User: The target is a RidA family protein from the Telluria group.

Target sequence: MLRSVVMLAVLGLAAHSAQAEAIRKANPPSVPKPVAAYSHVAVVPPGTRLLYLAGQVGNRADGTVPATIEEQAVQALENIRLILAAEGAGPEDIVKLTFYAAAKPTDMAKIGAKRAQMLGKSPPPPSTWVYVSGLASPQYLIEVEAIAAVPDKAPTR

Starting binder: MSFNDTLFYAMFGEPPGPITEEEFKEALAQIYAKYEKAKEEGDEDEAEAYLALHDSFYDFYLAQ

Predicted starting complex, target first:
């Protein structure tokens, strides 16, 4: 019968749907190479919706806060992922991360592991780490702030 | 540079750096050990996270 003709038409449409609205992470050649795993700049294309996330502390869904800065950072990054997902976005849409640390971590591998897991194959966004004398409550040892950009056509509620 | 400082440098470029070949090999081995420990304990999510860190640190060093 005529089944073969229908199959060929379907294959042609899947390849062309996501044209050129991606954030470009770049390292301009006029600037010394990044000394670490981040990008110097994230270039947001026209026609995007900017997402300004409130700084995230390490609170869990039940309101508890882990005891260590490492566990708080892991939870703060997860909270960012959840906020992005609610806006139809993923970690690849992050254009800036800022870490406000009230203590020096002794297990960066734990924080680095969560960050790497989230980013997957995406180039790491521009990132900042600063030490602060304190956060909104003494139990908070780290706060993480994200800015993201998604295409205007992304669903929102 | 300690293992913790090596990873901090790799993520944020803060002193002391850059990473030597010996520091790279040692840090990779320690990340892999954390992956193996997470697998042994049955924490698949944590194991996946450490494997992701291992691969990203390897790629970072090669590009350095």
């Amino acid at each position: 019968m005529l089944r073969s003709v229908v199959m060929l038409a379907v294959l042609g449409l899947a390849a062309h749907s996501a044209q050129a609205e991606a954030i470009r992470k770049a390292n301009p050649p006029s600037v010394p190479k990044p000394v670490a795993a981040y990008s110097h700049v994230a270039v947001v294309p026209p026609g995007t919706r900017l997402l300004y996330l409130a700084g995230q502390v390490g609170n869990r869904a039940d309101g508890t806060v882990p005891a260590t800065i490492e566990e708080q950072a892991v939870q703060a990054l997860e909270n960012i992922r959840l906020i992005l997902a609610a806006e139809g976005a993923g970690p690849e849409d992050i254009v800036k991360l800022t870490f406000y640390a009230a203590a020096k971590p002794t297990d960066m591998a734990k924080i680095g592991a969560k960050r790497a897991q989230m980013l997957g194959k995406s180039p790491p966004p521009p990132s900042t780490w600063v030490y602060v004398s304190g956060l909104a409550s003494p139990q908070y040892l780290i706060e993480v702030e994200a800015i993201a950009a998604v295409p205007d056509k992304a669903p929102t509620r | 540079m300690s293992f913790n400082d090596t990873l901090f440098y790799a993520m944020f470029g803060e002193p002391p750096g850059p990473i030597t070949e010996e520091e790279f090999k040692e840090a990779l081995a320690q990340i892999y050990a954390k992956y193996e420990k997470a697998k042994e304990e049955g924490d698949e999510d944590e194991a996946e996270a450490y494997l992701a860190l291992h691969d990203s640190f390897y790629d970072f060093y090669l590009a350095q």

All structures and outcomes here come from computational prediction and may not reflect real binding.

Would F8L make the binder hold the target more firmly?

Model: No, it is predicted to hold about as firmly, so the starting design remains the baseline. Leucine in the binder's first helix covers the target's M108 and W129 much as phenylalanine does. Nearby, the binder's N4 rearranges its hydrogen bonds to the target backbone.

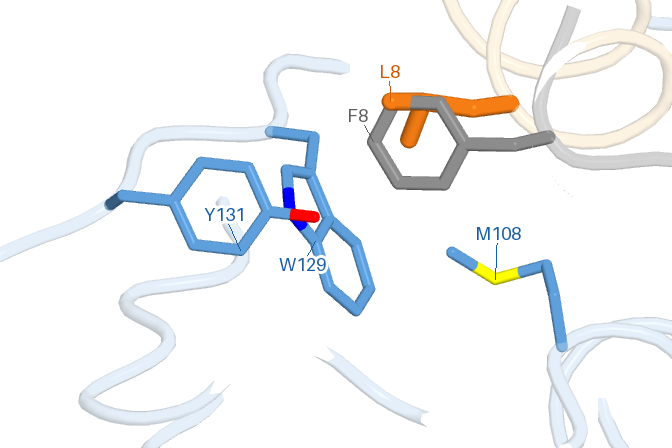
F8L beside target M108, W129 and Y131, with the old side chain gray, the new one orange and target residues blue. In every panel, a dashed line is a polar contact in that particular model; some don't hold up in repeat predictions, and the text doesn't count them.

User: Is A10S/A49T/L53A worse at binding than the baseline?

Model: Yes, far worse in the prediction, with no reliable placement on the target. In the baseline, third-helix residues A49 and L53 cover the target helix around A113. Shrinking the leucine may leave a gap, though the mutations' effects cannot be separated.

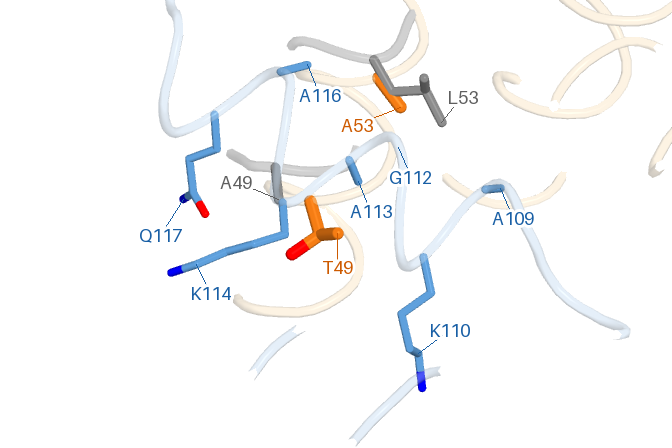
L53A and A49T near target A109, G112, A113 and Q117.

User: Any binding benefit from M11Q/E14I/S56E?

Model: Yes, a predicted benefit, and this becomes the baseline. In the binder's loop, I14 reaches the target's W129, giving that ring a nonpolar partner where glutamate makes no lasting contact. In the third helix, E56 forms a salt bridge with target R115 that serine cannot. Q11 only grazes the target, giving up methionine's packing on M108, G112 and R115. No mutation earns the credit alone.

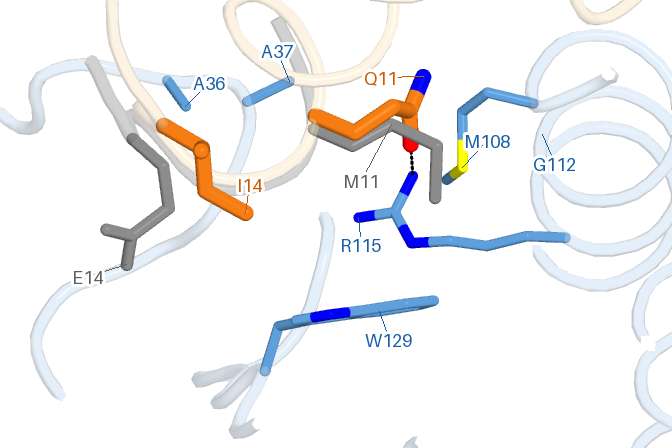
M11Q and E14I near target M108, R115 and W129.

User: With F8L on this baseline, is binding more or less avid?

Model: More avid, the model suggests, so F8L is carried forward. Leucine keeps phenylalanine's contacts with target K104, P105 and M108 but leaves W129. With the binder's I14 now against W129, the larger ring may be unnecessary, which could explain why a previously neutral mutation helps.

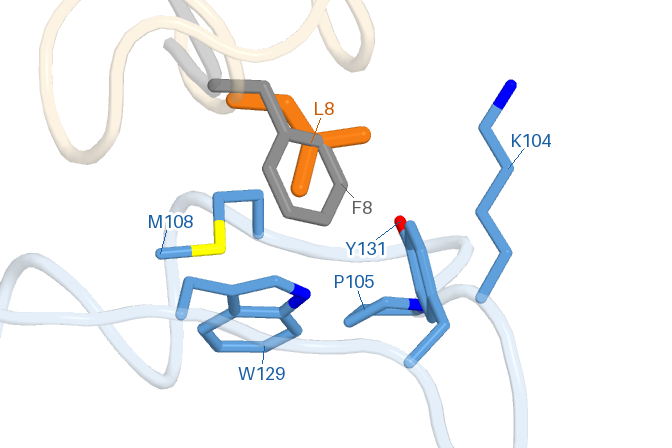
F8L near target K104, P105, M108 and W129.

User: Does F12M/L53Q/F60W improve affinity?

Model: No, predicted affinity drops sharply. M12 retains the hydrophobic contacts, and Q53 and W60 add hydrogen bonds to the target backbone. However, the binder shifts, and its L7 loses target M108 and A109. The new bonds apparently fail to compensate for the altered fit.

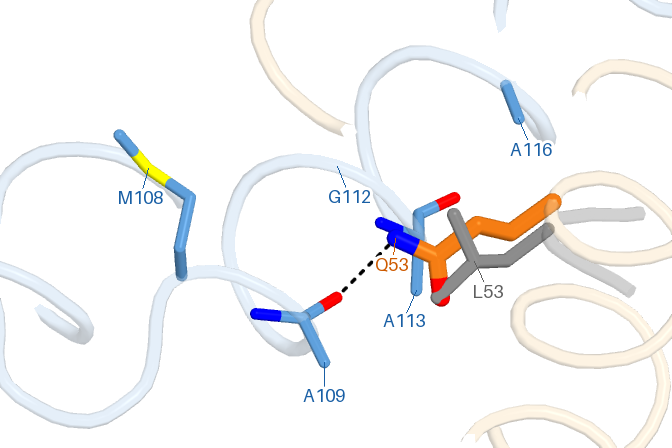
L53Q near target A109, G112 and A113.

User: How does I14Y change binding?

Model: It erodes predicted binding. Isoleucine rests against the target's W129, whereas tyrosine finds no stable contact. This loop position seems to suit a compact hydrophobic side chain better than a large ring.

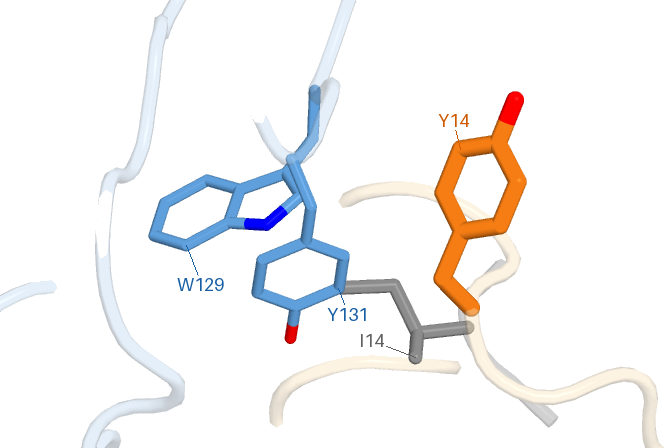
I14Y near target W129 and Y131.

User: Would A10L/E48H/A49P give a firmer hold?

Model: No, a weaker one is expected. L10 keeps the backbone hydrogen bond to target A37, but H48 loses glutamate's contact with target Q117, and a bond from the binder's D45 to Q117 disappears. P49 preserves alanine's contacts, though proline may strain the third helix.

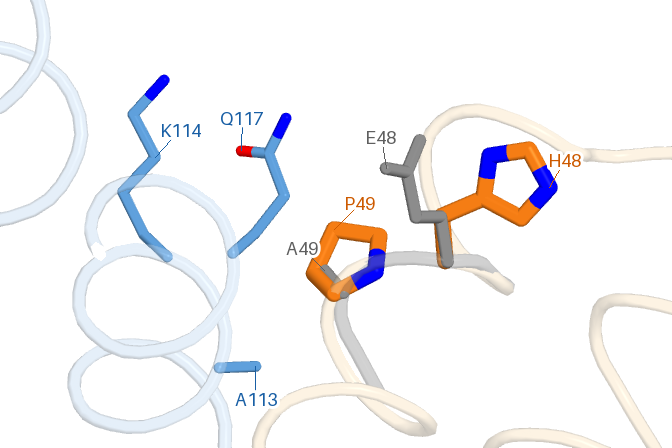
A49P and E48H near target A113 and Q117.

User: Is Q11D worse than the baseline?

Model: No, their predicted binding is comparable, and Q11 stays. Both side chains lie against the target's M108, so this first-helix position appears to tolerate a shorter, charged residue.

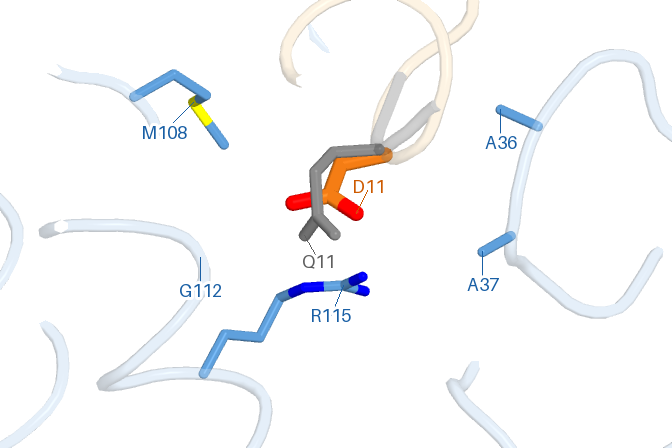
Q11D near target M108, G112 and R115.

User: Is there any gain from D45E/A52V/L53M?

Model: None, it is a large predicted liability. E45 still hydrogen-bonds to target Q117 but loses the bond involving the backbone. V52 reaches target G120 as well as A116, while M53 loses leucine's contact with target A109. Longer or bulkier side chains may spoil the close fit between the helices.

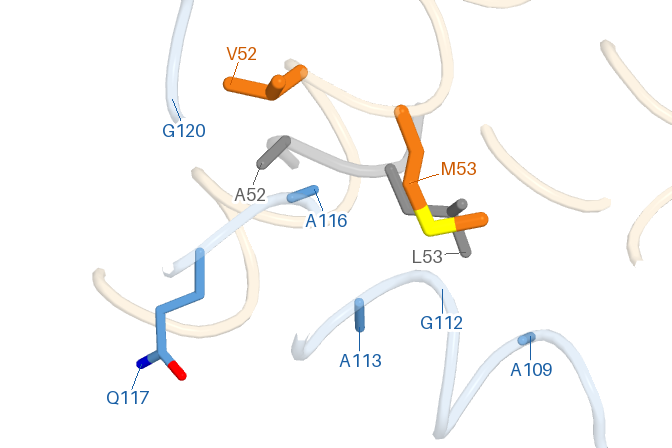
L53M and A52V near target A109, A113, A116 and G120.

User: After I14V/K34A/F60A, is binding more or less avid?

Model: Far less avid, according to the model. Each mutation shortens a side chain and loses a target contact: V14 leaves W129, A34 in the second helix leaves A109, and A60 leaves V35. The combined loss of packing is a plausible cause.

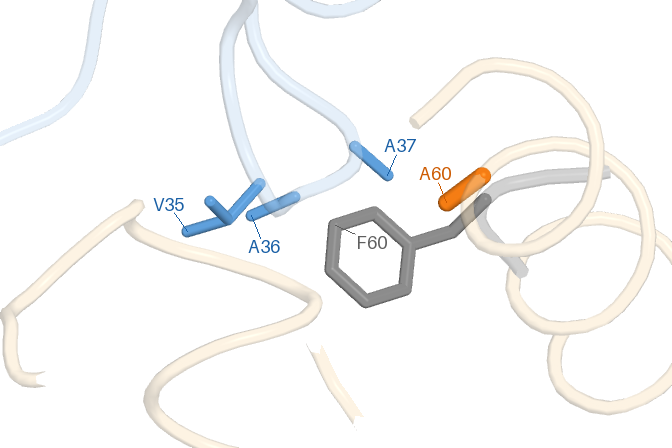
F60A near target V35, A36 and A37.

User: Does P16E raise affinity?

Model: No, computed affinity falls. Neither residue makes lasting contact with the target, so the contacts don't explain it. Proline may help by stiffening the binder loop that carries I14.

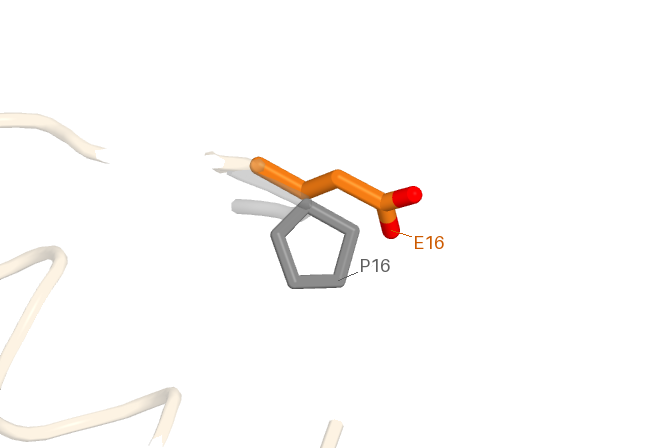
P16E, with no target residue close enough to be drawn.

User: What does L8I/A63Y/Q64S do to binding?

Model: It weakens binding in the prediction. Isoleucine, branched closer to the backbone, keeps target K104 and M108 but misses P105. At the binder's C-terminus, Y63 loses alanine's backbone hydrogen bond to target K33, which S64, like glutamine, only brushes. Either loss could matter.

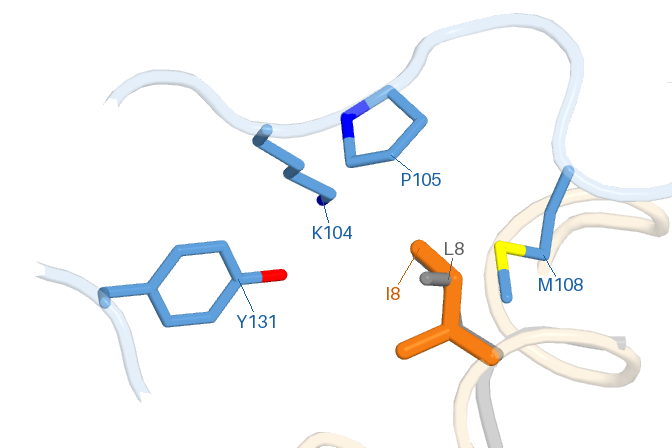
L8I near target K104, P105 and M108.

User: Would the binder grip more firmly with E48L?

Model: No, its predicted grip is far weaker, with no convincing bound arrangement. The binder's E48 lies against target Q117, and a polar side chain may suit that neighborhood better. This lone contact hardly explains so large an effect, however.

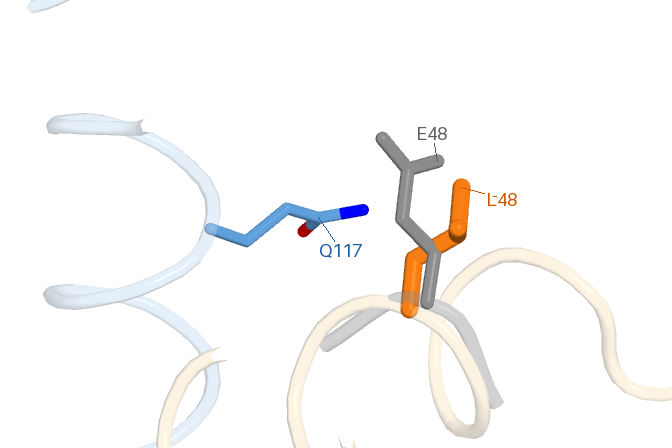
E48L laid onto the baseline's pose, beside target Q117.

User: Does G13Y/Y50N/F60H bind worse than the baseline?

Model: Yes, it is expected to be much worse, and its position on the target is uncertain. The baseline's Y50 covers target A109 and A113, and its F60 covers target V35 to A37. More polar replacements may suit these patches poorly, while replacing G13 could distort the binder's loop.

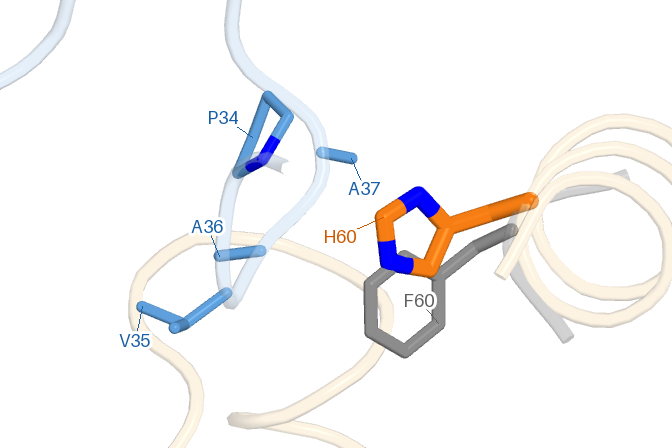
F60H near target V35, A36 and A37.

User: Does binding benefit from L8I/Q11V/F12V?

Model: No, the model makes it a liability. I8 again misses target P105, although V11 adds contacts with target G112 and R115. V12 still touches target F99, M108 and W129, but may fill that hydrophobic patch less fully than phenylalanine.

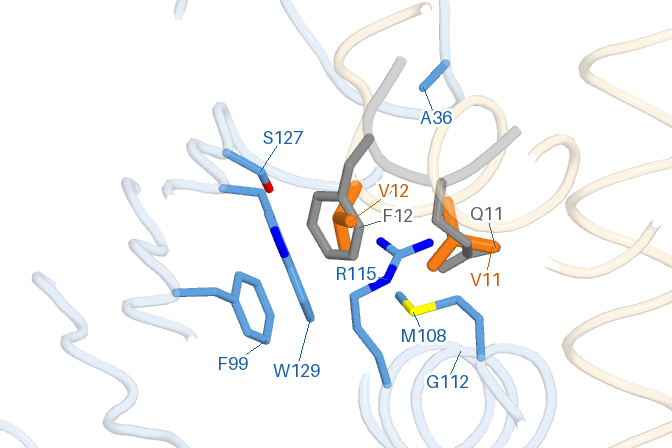
Q11V and F12V near target F99, M108, R115 and W129.

User: Is A10N/F12L/E56Q a more or less avid binder?

Model: Much less avid, by prediction. N10 loses the backbone hydrogen bond to target A37, L12 keeps W129 but loses F99 and M108, and uncharged Q56 gives up the salt bridge with target R115. Any of these could contribute.

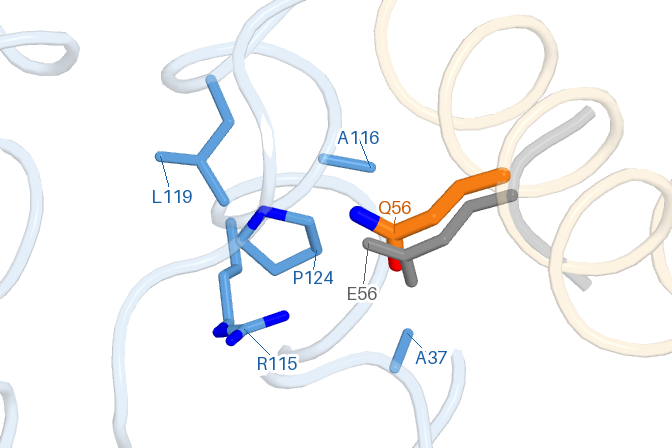
E56Q near target A37, R115 and A116.

User: Does affinity improve with Y9M?

Model: No, predicted affinity is steady, and Y9 stays. In the first helix, methionine settles against target V35, which tyrosine only skims. An extra peripheral contact seems to add little.

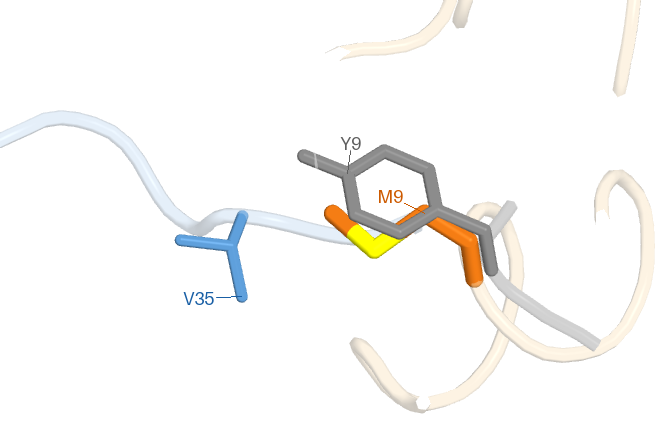
Y9M beside target V35.

User: How is binding affected by D5Q/D45E/F60Y?

Model: Modelled binding deteriorates greatly, and no dependable complex emerges. Q5 removes the charge that pairs with target K104, E45 lengthens a partner of target Q117, and Y60 adds a hydroxyl to the ring facing target V35 to A37. Their separate effects are unknown.

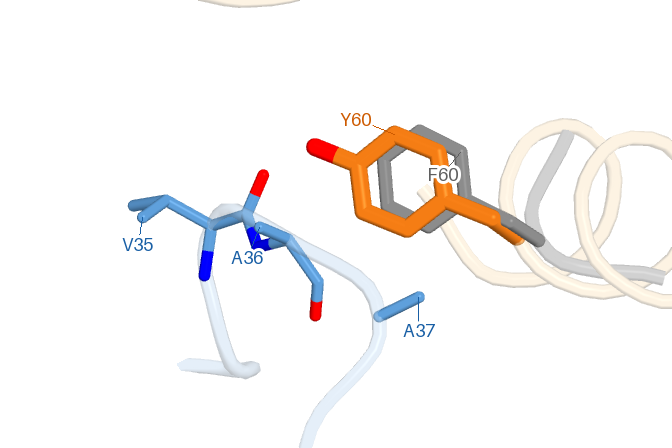
F60Y laid onto the baseline's pose, near target V35, A36 and A37.

User: Would A10I/D45T/Y50V tighten the hold?

Model: No, the predicted hold is far looser, without a trustworthy bound position. I10 adds bulk where the binder's backbone meets target A37, T45 alters the hydrogen-bonding partner of target Q117, and V50 removes the ring over target A109 and A113. All are plausible contributors.

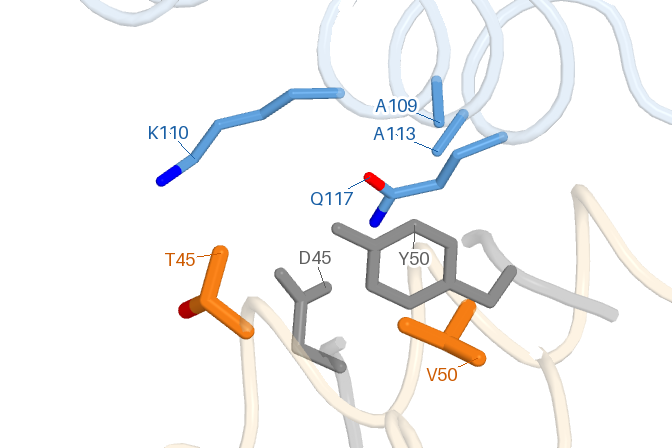
Y50V and D45T near target A109, A113 and Q117.

User: Which design is best overall, and what does this target want?

Model: The best carries F8L/M11Q/E14I/S56E. It is predicted to bind far better than the starting design, with a confidently modelled interface.

Final binder: MSFNDTLLYAQFGIPPGPITEEEFKEALAQIYAKYEKAKEEGDEDEAEAYLALHDEFYDFYLAQ

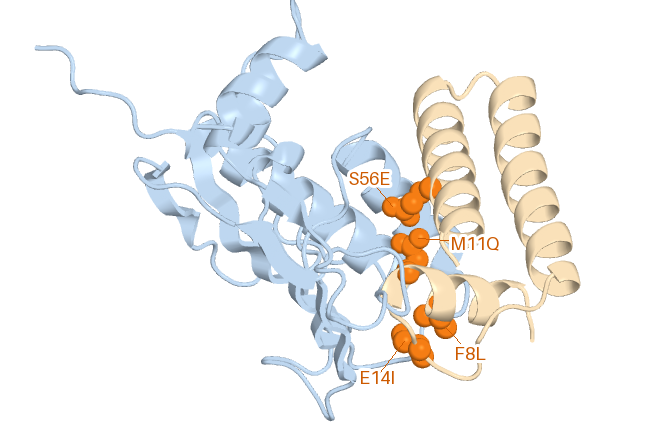
The final complex, with the target pale blue, the binder pale orange and side chains that differ from the start as orange spheres.

The predictions favor hydrophobic binder residues over the target's P105, M108, F99 and W129: leucine at 8, phenylalanine at 12 and isoleucine at 14, with the leucine helping only after the mutations at 11, 14 and 56. Against the target helix from A109 to A116, they favor the binder's small A49 and A52 beside its larger Y50 and L53. The binder's F60 covers the target loop from V35 to A37.

Around this packing, the favored design pairs its D5 with target K104, E56 with R115, and D45 and E48 with Q117, while its N4 and A10 hydrogen-bond to the target backbone. Binder positions 9 and 11 tolerate the single substitutions tried.

The clearest things to avoid are E48L, I14Y and P16E, each predicted to weaken binding on its own. Combinations that shrink the hydrophobic side chains, remove the salt bridges or alter D45 or L53 also fare poorly, though the evidence for each individual position is less certain.